Student: What chemical problem does this site on a rhodanese domain-containing protein from Campylobacterota pose for a nanobody?

Tutor: Its helices and loops mix aromatic and aliphatic side chains with charges and exposed backbone. A binder has to cover greasy surface without leaving polar groups stranded. Every structure and outcome we discuss is computed rather than measured.

Student: The target sequence is: MKKIIFIMMIGVSLMAQFKTISTSDVEQIVKDGKIAIIDIRRADEFKQYGTIKGSHKLTFFDSKGAYDIQKWMAKFTKIVKTKDTPFVLVCAHANRTKAVGRFLNENGYTNVQELDGGINYGWIDKGKKTVK

The starting nanobody, numbered sequentially rather than by an antibody scheme, is: QVQLQESGGGLVQAGGSLKLSCTASGLTSNLVAMGWFRQIARKKREFVASIWVLTGVTNYLDSVKGRFIISRDDAKNTLYLQMNSLKPEDTAVYYCAAKEGLGGLRTGTVKIYWGQGTQVTVSS

Here is the predicted structure of the unmutated complex.
Amino acid sequence: MKKIIFIMMIGVSLMAQFKTISTSDVEQIVKDGKIAIIDIRRADEFKQYGTIKGSHKLTFFDSKGAYDIQKWMAKFTKIVKTKDTPFVLVCAHANRTKAVGRFLNENGYTNVQELDGGINYGWIDKGKKTVK
Amino acid sequence: QVQLQESGGGLVQAGGSLKLSCTASGLTSNLVAMGWFRQIARKKREFVASIWVLTGVTNYLDSVKGRFIISRDDAKNTLYLQMNSLKPEDTAVYYCAAKEGLGGLRTGTVKIYWGQGTQVTVSS
Repeated sequence: MKKIIFIMMIGVSLMAQFKTISTSDVEQIVKDGKIAIIDIRRADEFKQYGTIKGSHKLTFFDSKGAYDIQKWMAKFTKIVKTKDTPFVLVCAHANRTKAVGRFLNENGYTNVQELDGGINYGWIDKGKKTVK
Repeated sequence: QVQLQESGGGLVQAGGSLKLSCTASGLTSNLVAMGWFRQIARKKREFVASIWVLTGVTNYLDSVKGRFIISRDDAKNTLYLQMNSLKPEDTAVYYCAAKEGLGGLRTGTVKIYWGQGTQVTVSS
């Protein structure tokens, strides 16, 4: 009952597509500079590994895995201004971005994307540069 | 402690209207959605309507679209269900529900909170 009611309570997610995109797709996004890249890692991860050029640093989970949805969304909506605005989520290995991306997709965002493998597997391990 | 309290149920004739209220306490900044469910006797609880807290996006069971209107007063932390053009098949116990959290491995499971229910009876 709880699982079925949970899915039905949030309504049918009819149209929104949560996409995993490639390293080369993100390279093009960086080059074009038109689509926001939002890195949801912790500050210690930014300091240690850097970020993809042009990324917005917007930590979602703290070191204990806790979060504050309303506080995060207040900052996120200053970057992603409409439900149709495309954006790319990035974390270390694409686990945190799946959780946040599904939430945003269920909350009416229609153009949610994440980097395949996250910044570690999908960028750094493929020899792409970060900035500090 | 999260508490949800429904009110506004009762007996009404077919074609009539009722407005349900649900007051909430103890909800956190991780509240993401609220909604109404109903349980017809000896059936599974079924979804009726929902509202996303941060965006106001609503969803409805097909059979209630155009007749029921979900709304929320953020200042009073109160969820409403305006039920118009009521039919005998709308007779049920109506439950308020609230969803907190994203779910997933890092932060624990999503939490669904339920009220005690309020009876709506629609007579012919």

How do they meet?

Tutor: In the binder's CDR1, S29 and N30 hydrogen-bond to the target stretch from Y67 to Q70. In CDR2, L54 touches target M73, while W52 and T55 meet target N107. In CDR3, L102 lies against target F60, F61, Y67, I69 and F103. This is our first working design.

Student: If the N30Y+T107P variant is made in round one, does it lose grip on the target?

Tutor: Yes, its predicted grip loosens, and no reliable pose emerges. Binder N30 hydrogen-bonds to the backbone of target Y67 and I69, which a bulky tyrosine probably cannot reproduce. T107 has no steady contact, but proline could distort CDR3, so either mutation may be responsible.

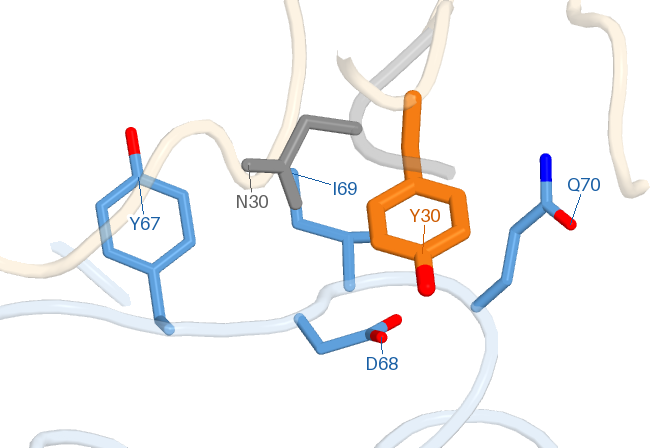
N30Y is laid onto the earlier pose near target Y67, D68, I69 and Q70, with the old side chain gray, the new one orange and target residues blue. Dashes in these pictures mark polar contacts in a single prediction; the description keeps to bonds found in a majority of the models.

Student: Would you expect V32T+T55S+G56D+V57K to loosen the hold?

Tutor: No, it tightens the modelled hold, and this becomes the working design. Binder T32 touches target F103 just as valine does. S55 stays against target N107 but gives up threonine's hydrogen bond to it and the contact with target K83. Positions 56 and 57 have no steady partner either way, while L54 gains contact with target F103. That extra packing may help, but no single mutation can take the credit.

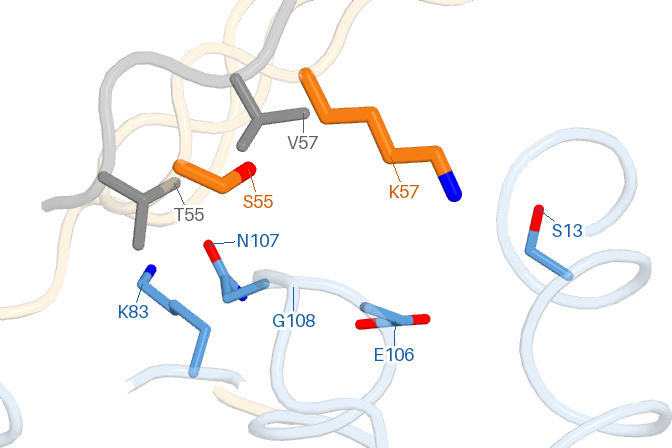
T55S and V57K are shown with target S13, K83, E106 and N107.

Student: With S55T+K99L, does binding suffer?

Tutor: Yes, binding is predicted to suffer, and the pose becomes uncertain. In the working design, S55 rests on target N107 and K99 on target F6. The starting design docks with T55, so I suspect the loss of lysine's charge and reach, though this round doesn't separate the mutations.

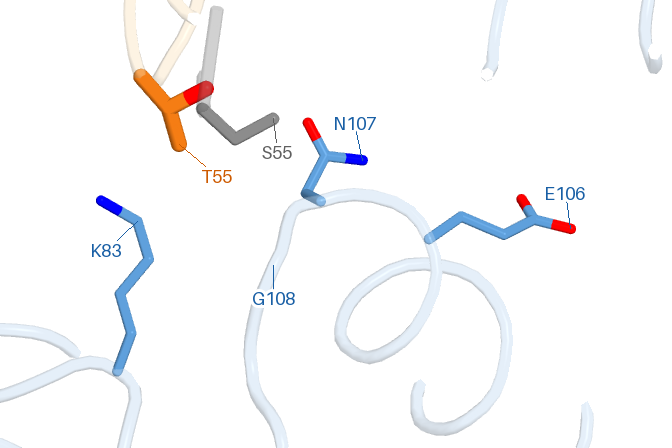
S55T is shown with target K83, E106, N107 and G108.

Student: Tell me what S29P+L54F+S55N+L102R does to affinity.

Tutor: It sharply lowers predicted affinity, leaving no trustworthy pose. Arginine brings a charge to the hydrophobic cluster around binder L102, and proline removes a backbone NH where S29 pairs with the backbone of target Q70. Both are plausible causes, as is added bulk at 54 and 55 beside target N107.

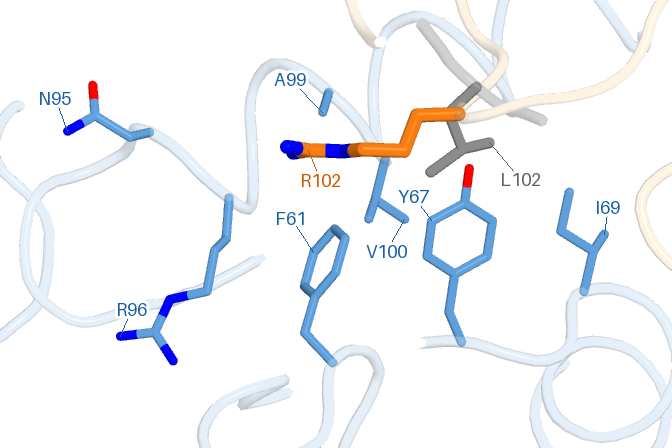
L102R is laid onto the earlier pose among target F61, Y67, I69, R96 and A99.

Student: Does N30D+L102V+R106L+T107L make this a weaker binder?

Tutor: Yes, far weaker in the prediction, with no settled placement. Valine may be too short to reach the target rings that binder L102 touches, and aspartate lacks the side-chain donor that N30 offers the target backbone. Replacing R106 removes a positive charge near target R96, along with a contact to target N95, but any relief is outweighed.

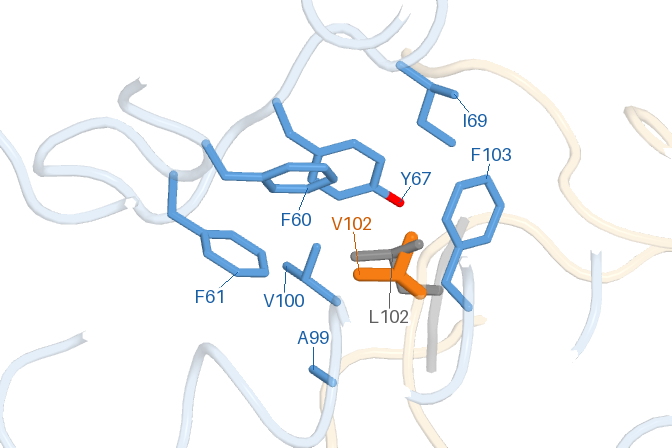
L102V is shown with target F60, F61, Y67, I69 and F103.

Student: Is S29G+R106K worse at binding than the working design?

Tutor: No, they're predicted to be comparable, so the working design stays. Binder G29 loses serine's hydrogen bond to target D68 but pairs its backbone with target I69 and Q70. K106 leaves both the contact with target N95 and the like charge of target R96. The serine hydroxyl seems dispensable, unless the effects cancel.

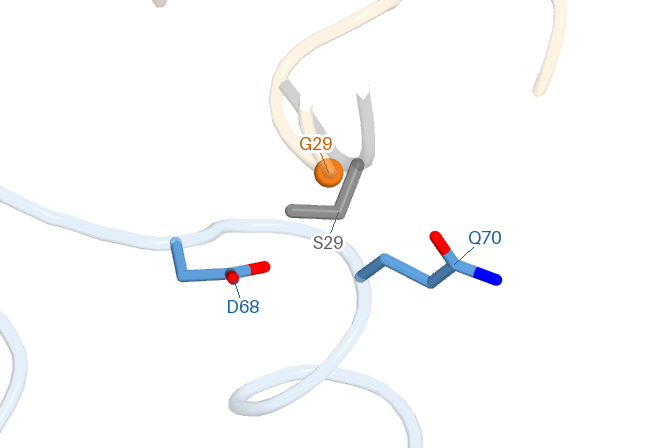
S29G is shown beside target D68 and Q70.

Student: If V53A is made, does the nanobody lose grip?

Tutor: No, its computed grip stays about the same, and the mutation isn't kept. Neither side chain has a steady target contact. The pose shifts, with binder F37 leaving target I5 and K99 leaving target F6, which suggests those contacts contribute little.

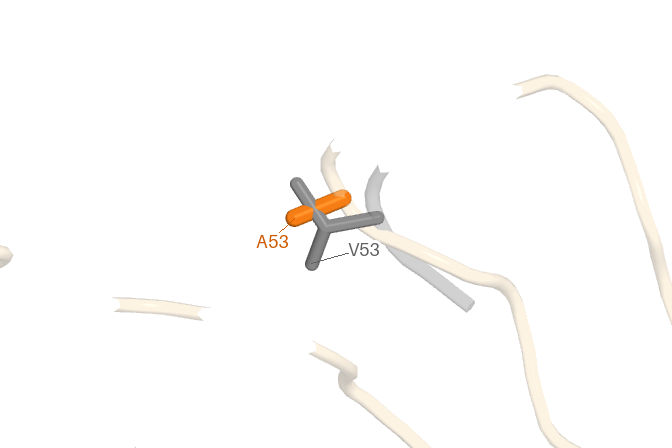
V53A is shown with no target residue close enough to draw.

Student: Would you expect K57S+N59K+L102Y+I112V to loosen the hold?

Tutor: Yes, the predicted hold loosens greatly, and no dependable complex appears. Binder K57 and N59 have no steady contacts to lose, whereas I112 touches target F6 and L102 sits in the aromatic cluster. Tyrosine's rigid ring and hydroxyl may suit that cluster poorly, although the other mutations could contribute.

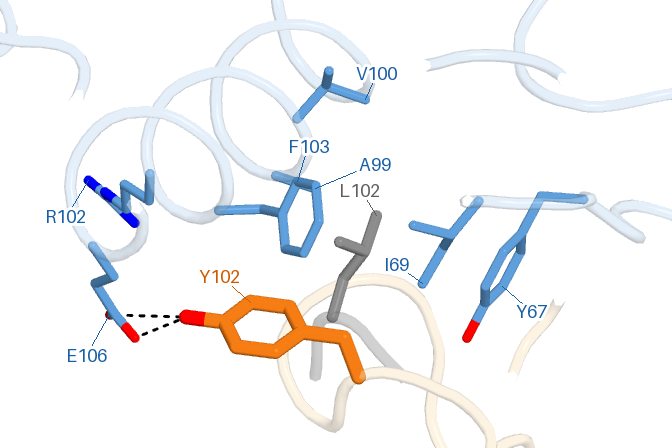
L102Y is shown with target Y67, I69, A99, R102 and F103.

Student: If L102D is made alone, does binding suffer?

Tutor: Yes, modelled binding suffers badly, with no credible pose. Here the cause is isolated. Leucine covers target F60, F61, Y67, I69 and F103. Aspartate offers much less nonpolar surface, and burying its charge among those side chains would mean shedding water with little in return.

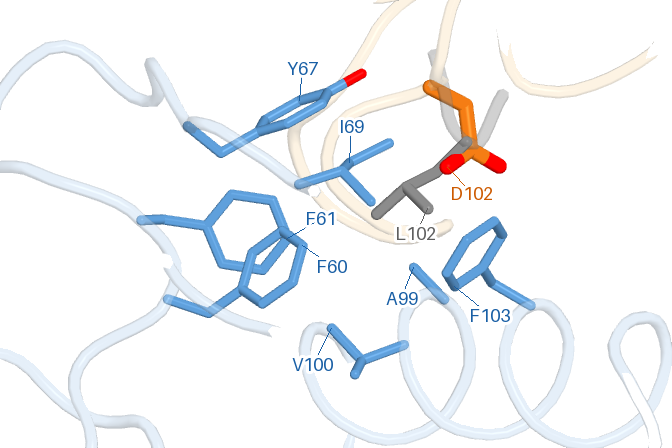
L102D is laid onto the earlier pose among target F60, F61, Y67, I69 and F103.

Student: Tell me what V53T does to affinity.

Tutor: It leaves predicted affinity essentially unchanged, and valine stays. Threonine also finds no steady partner. Among the changes elsewhere, binder L54 gains a backbone hydrogen bond to target K83 while L102 loses its own to target Y67, perhaps an even trade.

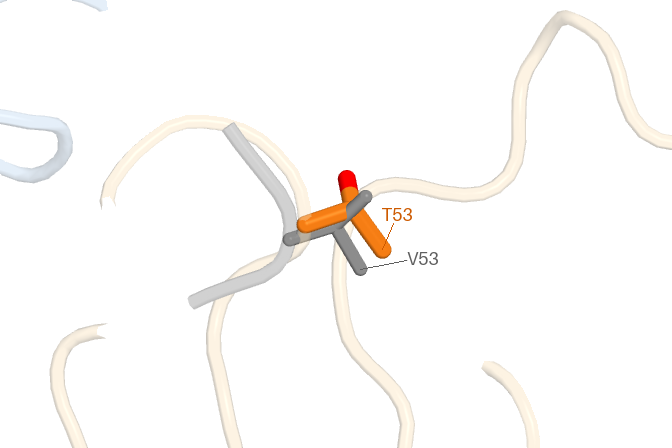
V53T is shown without target residues, as none lies near enough.

Student: Does L54Y make this a weaker binder?

Tutor: No, it is predicted to be a much stronger one, and it becomes the working design. Binder Y54 keeps leucine's contacts with target M73, F103 and N107, reaches target I69 too, and makes a backbone hydrogen bond to target K83. The pose shifts and W52 parts from target E106. The larger ring probably covers this hydrophobic surface more fully. The K83 bond is a less likely explanation, since it also appears with V53T for no net gain.

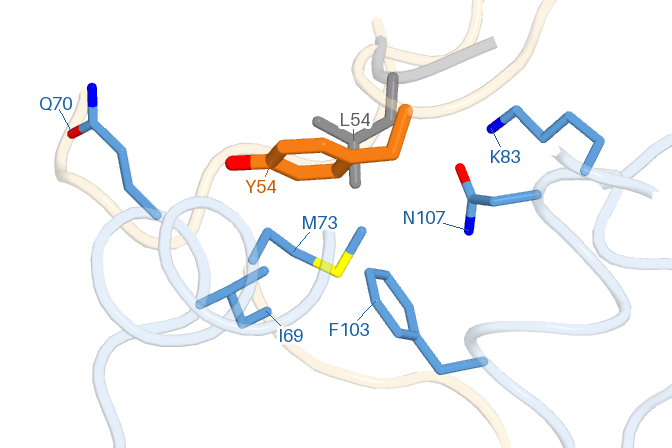
L54Y is shown with target I69, M73, K83, F103 and N107.

Student: Is M34L+G35W+Y54I+L102W worse at binding than that design?

Tutor: Yes, it is computed to be far worse, and its placement is unresolved. Isoleucine removes the ring that spans target I69, M73 and F103, and tryptophan may overfill the space around binder L102. M34 and G35 have no steady target contact, but mutating them could disturb the nanobody's own packing.

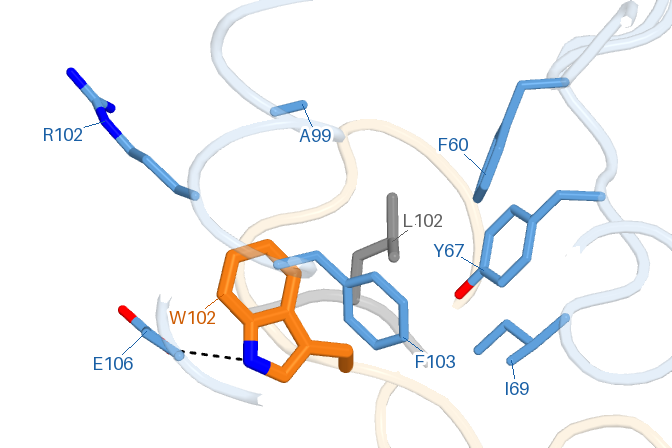
L102W is shown with target F60, Y67, I69, A99 and F103.

Student: If the T28S+W52L variant is made, does it lose grip?

Tutor: No, its predicted grip tightens, and both mutations enter the working design. Binder position 28 has no steady contact before or after. W52 lies against target I10, whereas L52 only grazes target E106 and N107 in a shifted pose. A smaller side chain might let CDR2 settle better, but the contacts don't explain the gain.

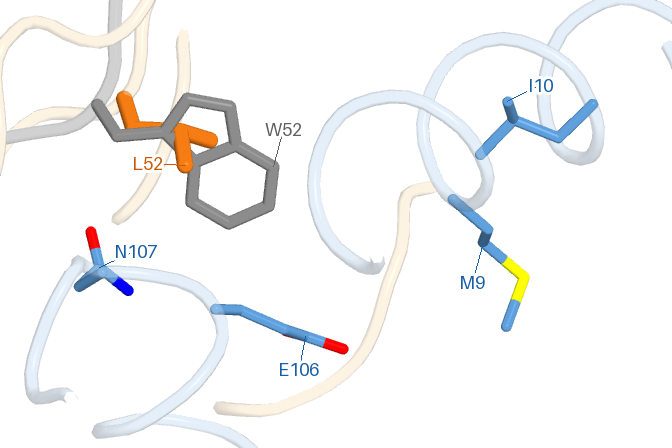
W52L is shown with target M9, I10, E106 and N107.

Student: Would you expect S29N+S55I+L102F+L105W to loosen the hold?

Tutor: Yes, the modelled hold loosens a great deal, and the pose moves. Binder N29 keeps the hydrogen bonds to target D68 and Q70, I55 still meets target N107, and position 105 remains without a steady partner. F102 touches the same target aromatics as leucine but loses target I69 and A99. A flat ring may fit less closely than branched leucine, though it isn't tested alone.

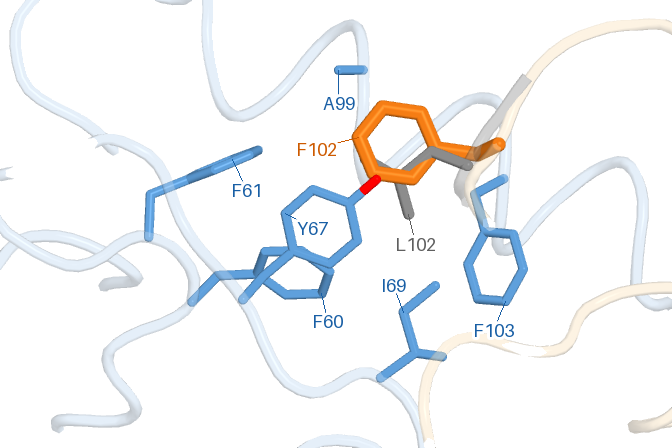
L102F is shown with target F60, F61, Y67, I69, A99 and F103.

Student: With G103F+L105A, does binding suffer?

Tutor: No, it is expected to hold steady, and neither mutation is kept. Both positions start without steady contacts. In a shifted pose, the binder's new phenylalanine meets target I7, A105 meets target F61, and T107 hydrogen-bonds to the backbone of target G65. Extra contacts need not improve a design, perhaps because rearranging the loop has a cost.

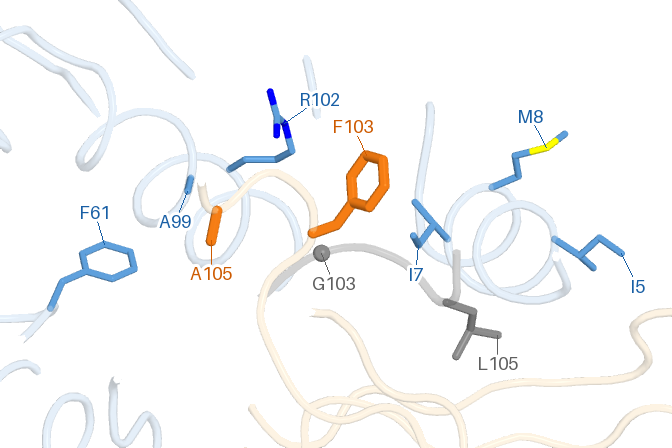
G103F+L105A is shown with target I5, I7, M8 and F61.

Student: Tell me what S55Y does to affinity.

Tutor: It lowers predicted affinity. Binder Y55 keeps serine's contact with target N107 and adds target G108, while the pose shifts and L105 meets target A99. Those gains don't account for the decline. My inference is that a bulky residue here pushes the binder out of a better position.

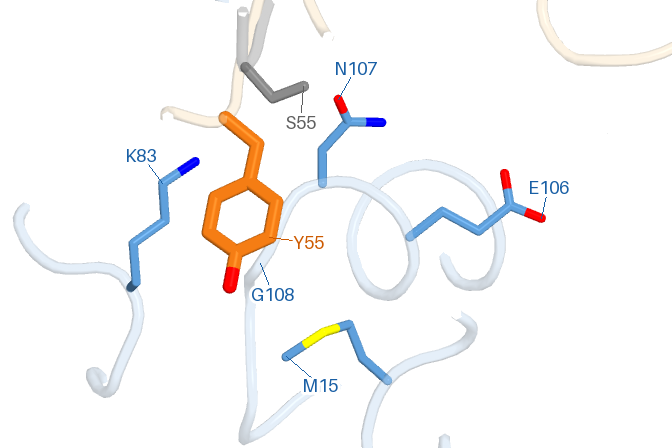
S55Y is shown with target K83, E106, N107 and G108.

Student: Does N30Y+T32N+S50N+R106H make this a weaker binder?

Tutor: Yes, much weaker by prediction, with no convincing pose. Binder S50 and R106 have no steady contacts in the working design. N30, however, bonds to the backbone of target Y67 and I69, and T32 rests on target F103. Tyrosine probably breaks those bonds, and the more polar asparagine may be a poor partner for that ring.

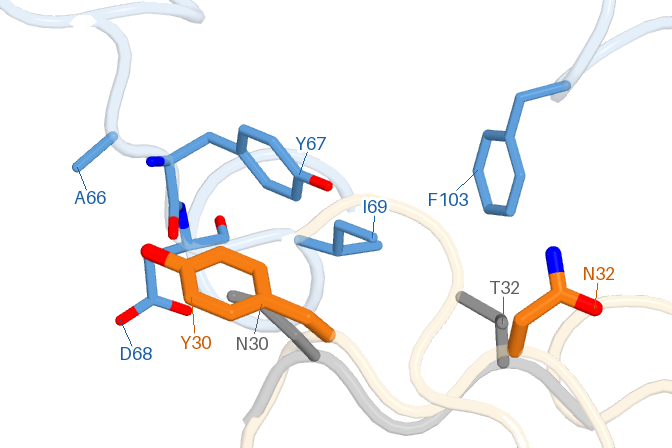
N30Y and T32N are laid onto the earlier pose near target Y67, D68, I69 and F103.

Student: Is Y54R+N59R+G101W+L105Y worse at binding than the working design?

Tutor: Yes, it is predicted to be far worse, and it cannot be placed reliably. Arginine replaces binder Y54's ring with a charge beside target I69, M73 and F103. G101 skims target Y67 and I69, so tryptophan may not fit there. N59 and L105 have little contact to lose, but the blame can't be divided.

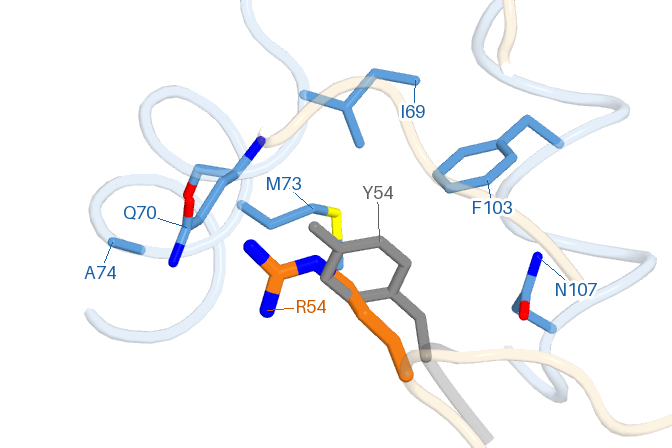
Y54R is laid onto the earlier pose near target I69, M73, F103 and N107.

Student: Which design comes out best overall?

Tutor: The one carrying T28S+V32T+W52L+L54Y+T55S+G56D+V57K. It is predicted to bind far better than the start, with a confidently modelled interface. Its sequence is: QVQLQESGGGLVQAGGSLKLSCTASGLSSNLTAMGWFRQIARKKREFVASILVYSDKTNYLDSVKGRFIISRDDAKNTLYLQMNSLKPEDTAVYYCAAKEGLGGLRTGTVKIYWGQGTQVTVSS

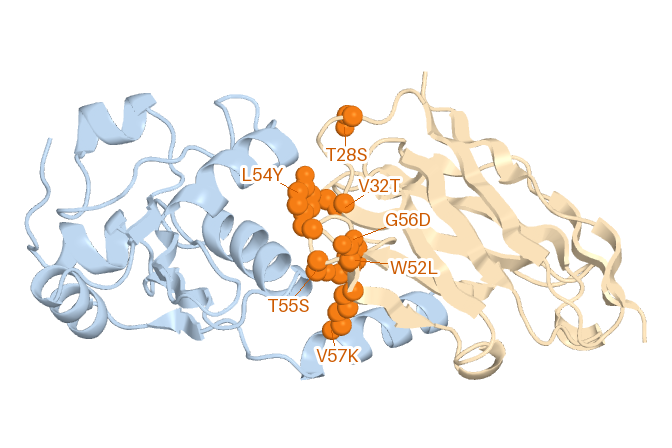
The final complex is shown with the target pale blue, the binder pale orange and the side chains that differ from the start as orange spheres.

Student: So what does this target want from a binder?

Tutor: The predictions favor well-fitted hydrophobic anchors against target I69 and F103. One is leucine at binder position 102, which also reaches target F60, F61, Y67 and A99. Every variant replacing it fares far worse, although only aspartate is tested alone. The other is tyrosine at 54, which extends to target M73 and N107 and gives the clearest isolated gain.

Around them, the predictions favor small polar residues on the binder: N30 bonding to the backbone of target Y67 and I69, position 29 pairing its backbone with target Q70, T32 against target F103, and S55 beside target N107. Position 53 tolerates alanine or threonine. They argue against charge at 102 and a bulky ring at 55. Less directly, from combined mutations, they also argue against resizing 102, removing the ring at 54 or putting tyrosine at 30.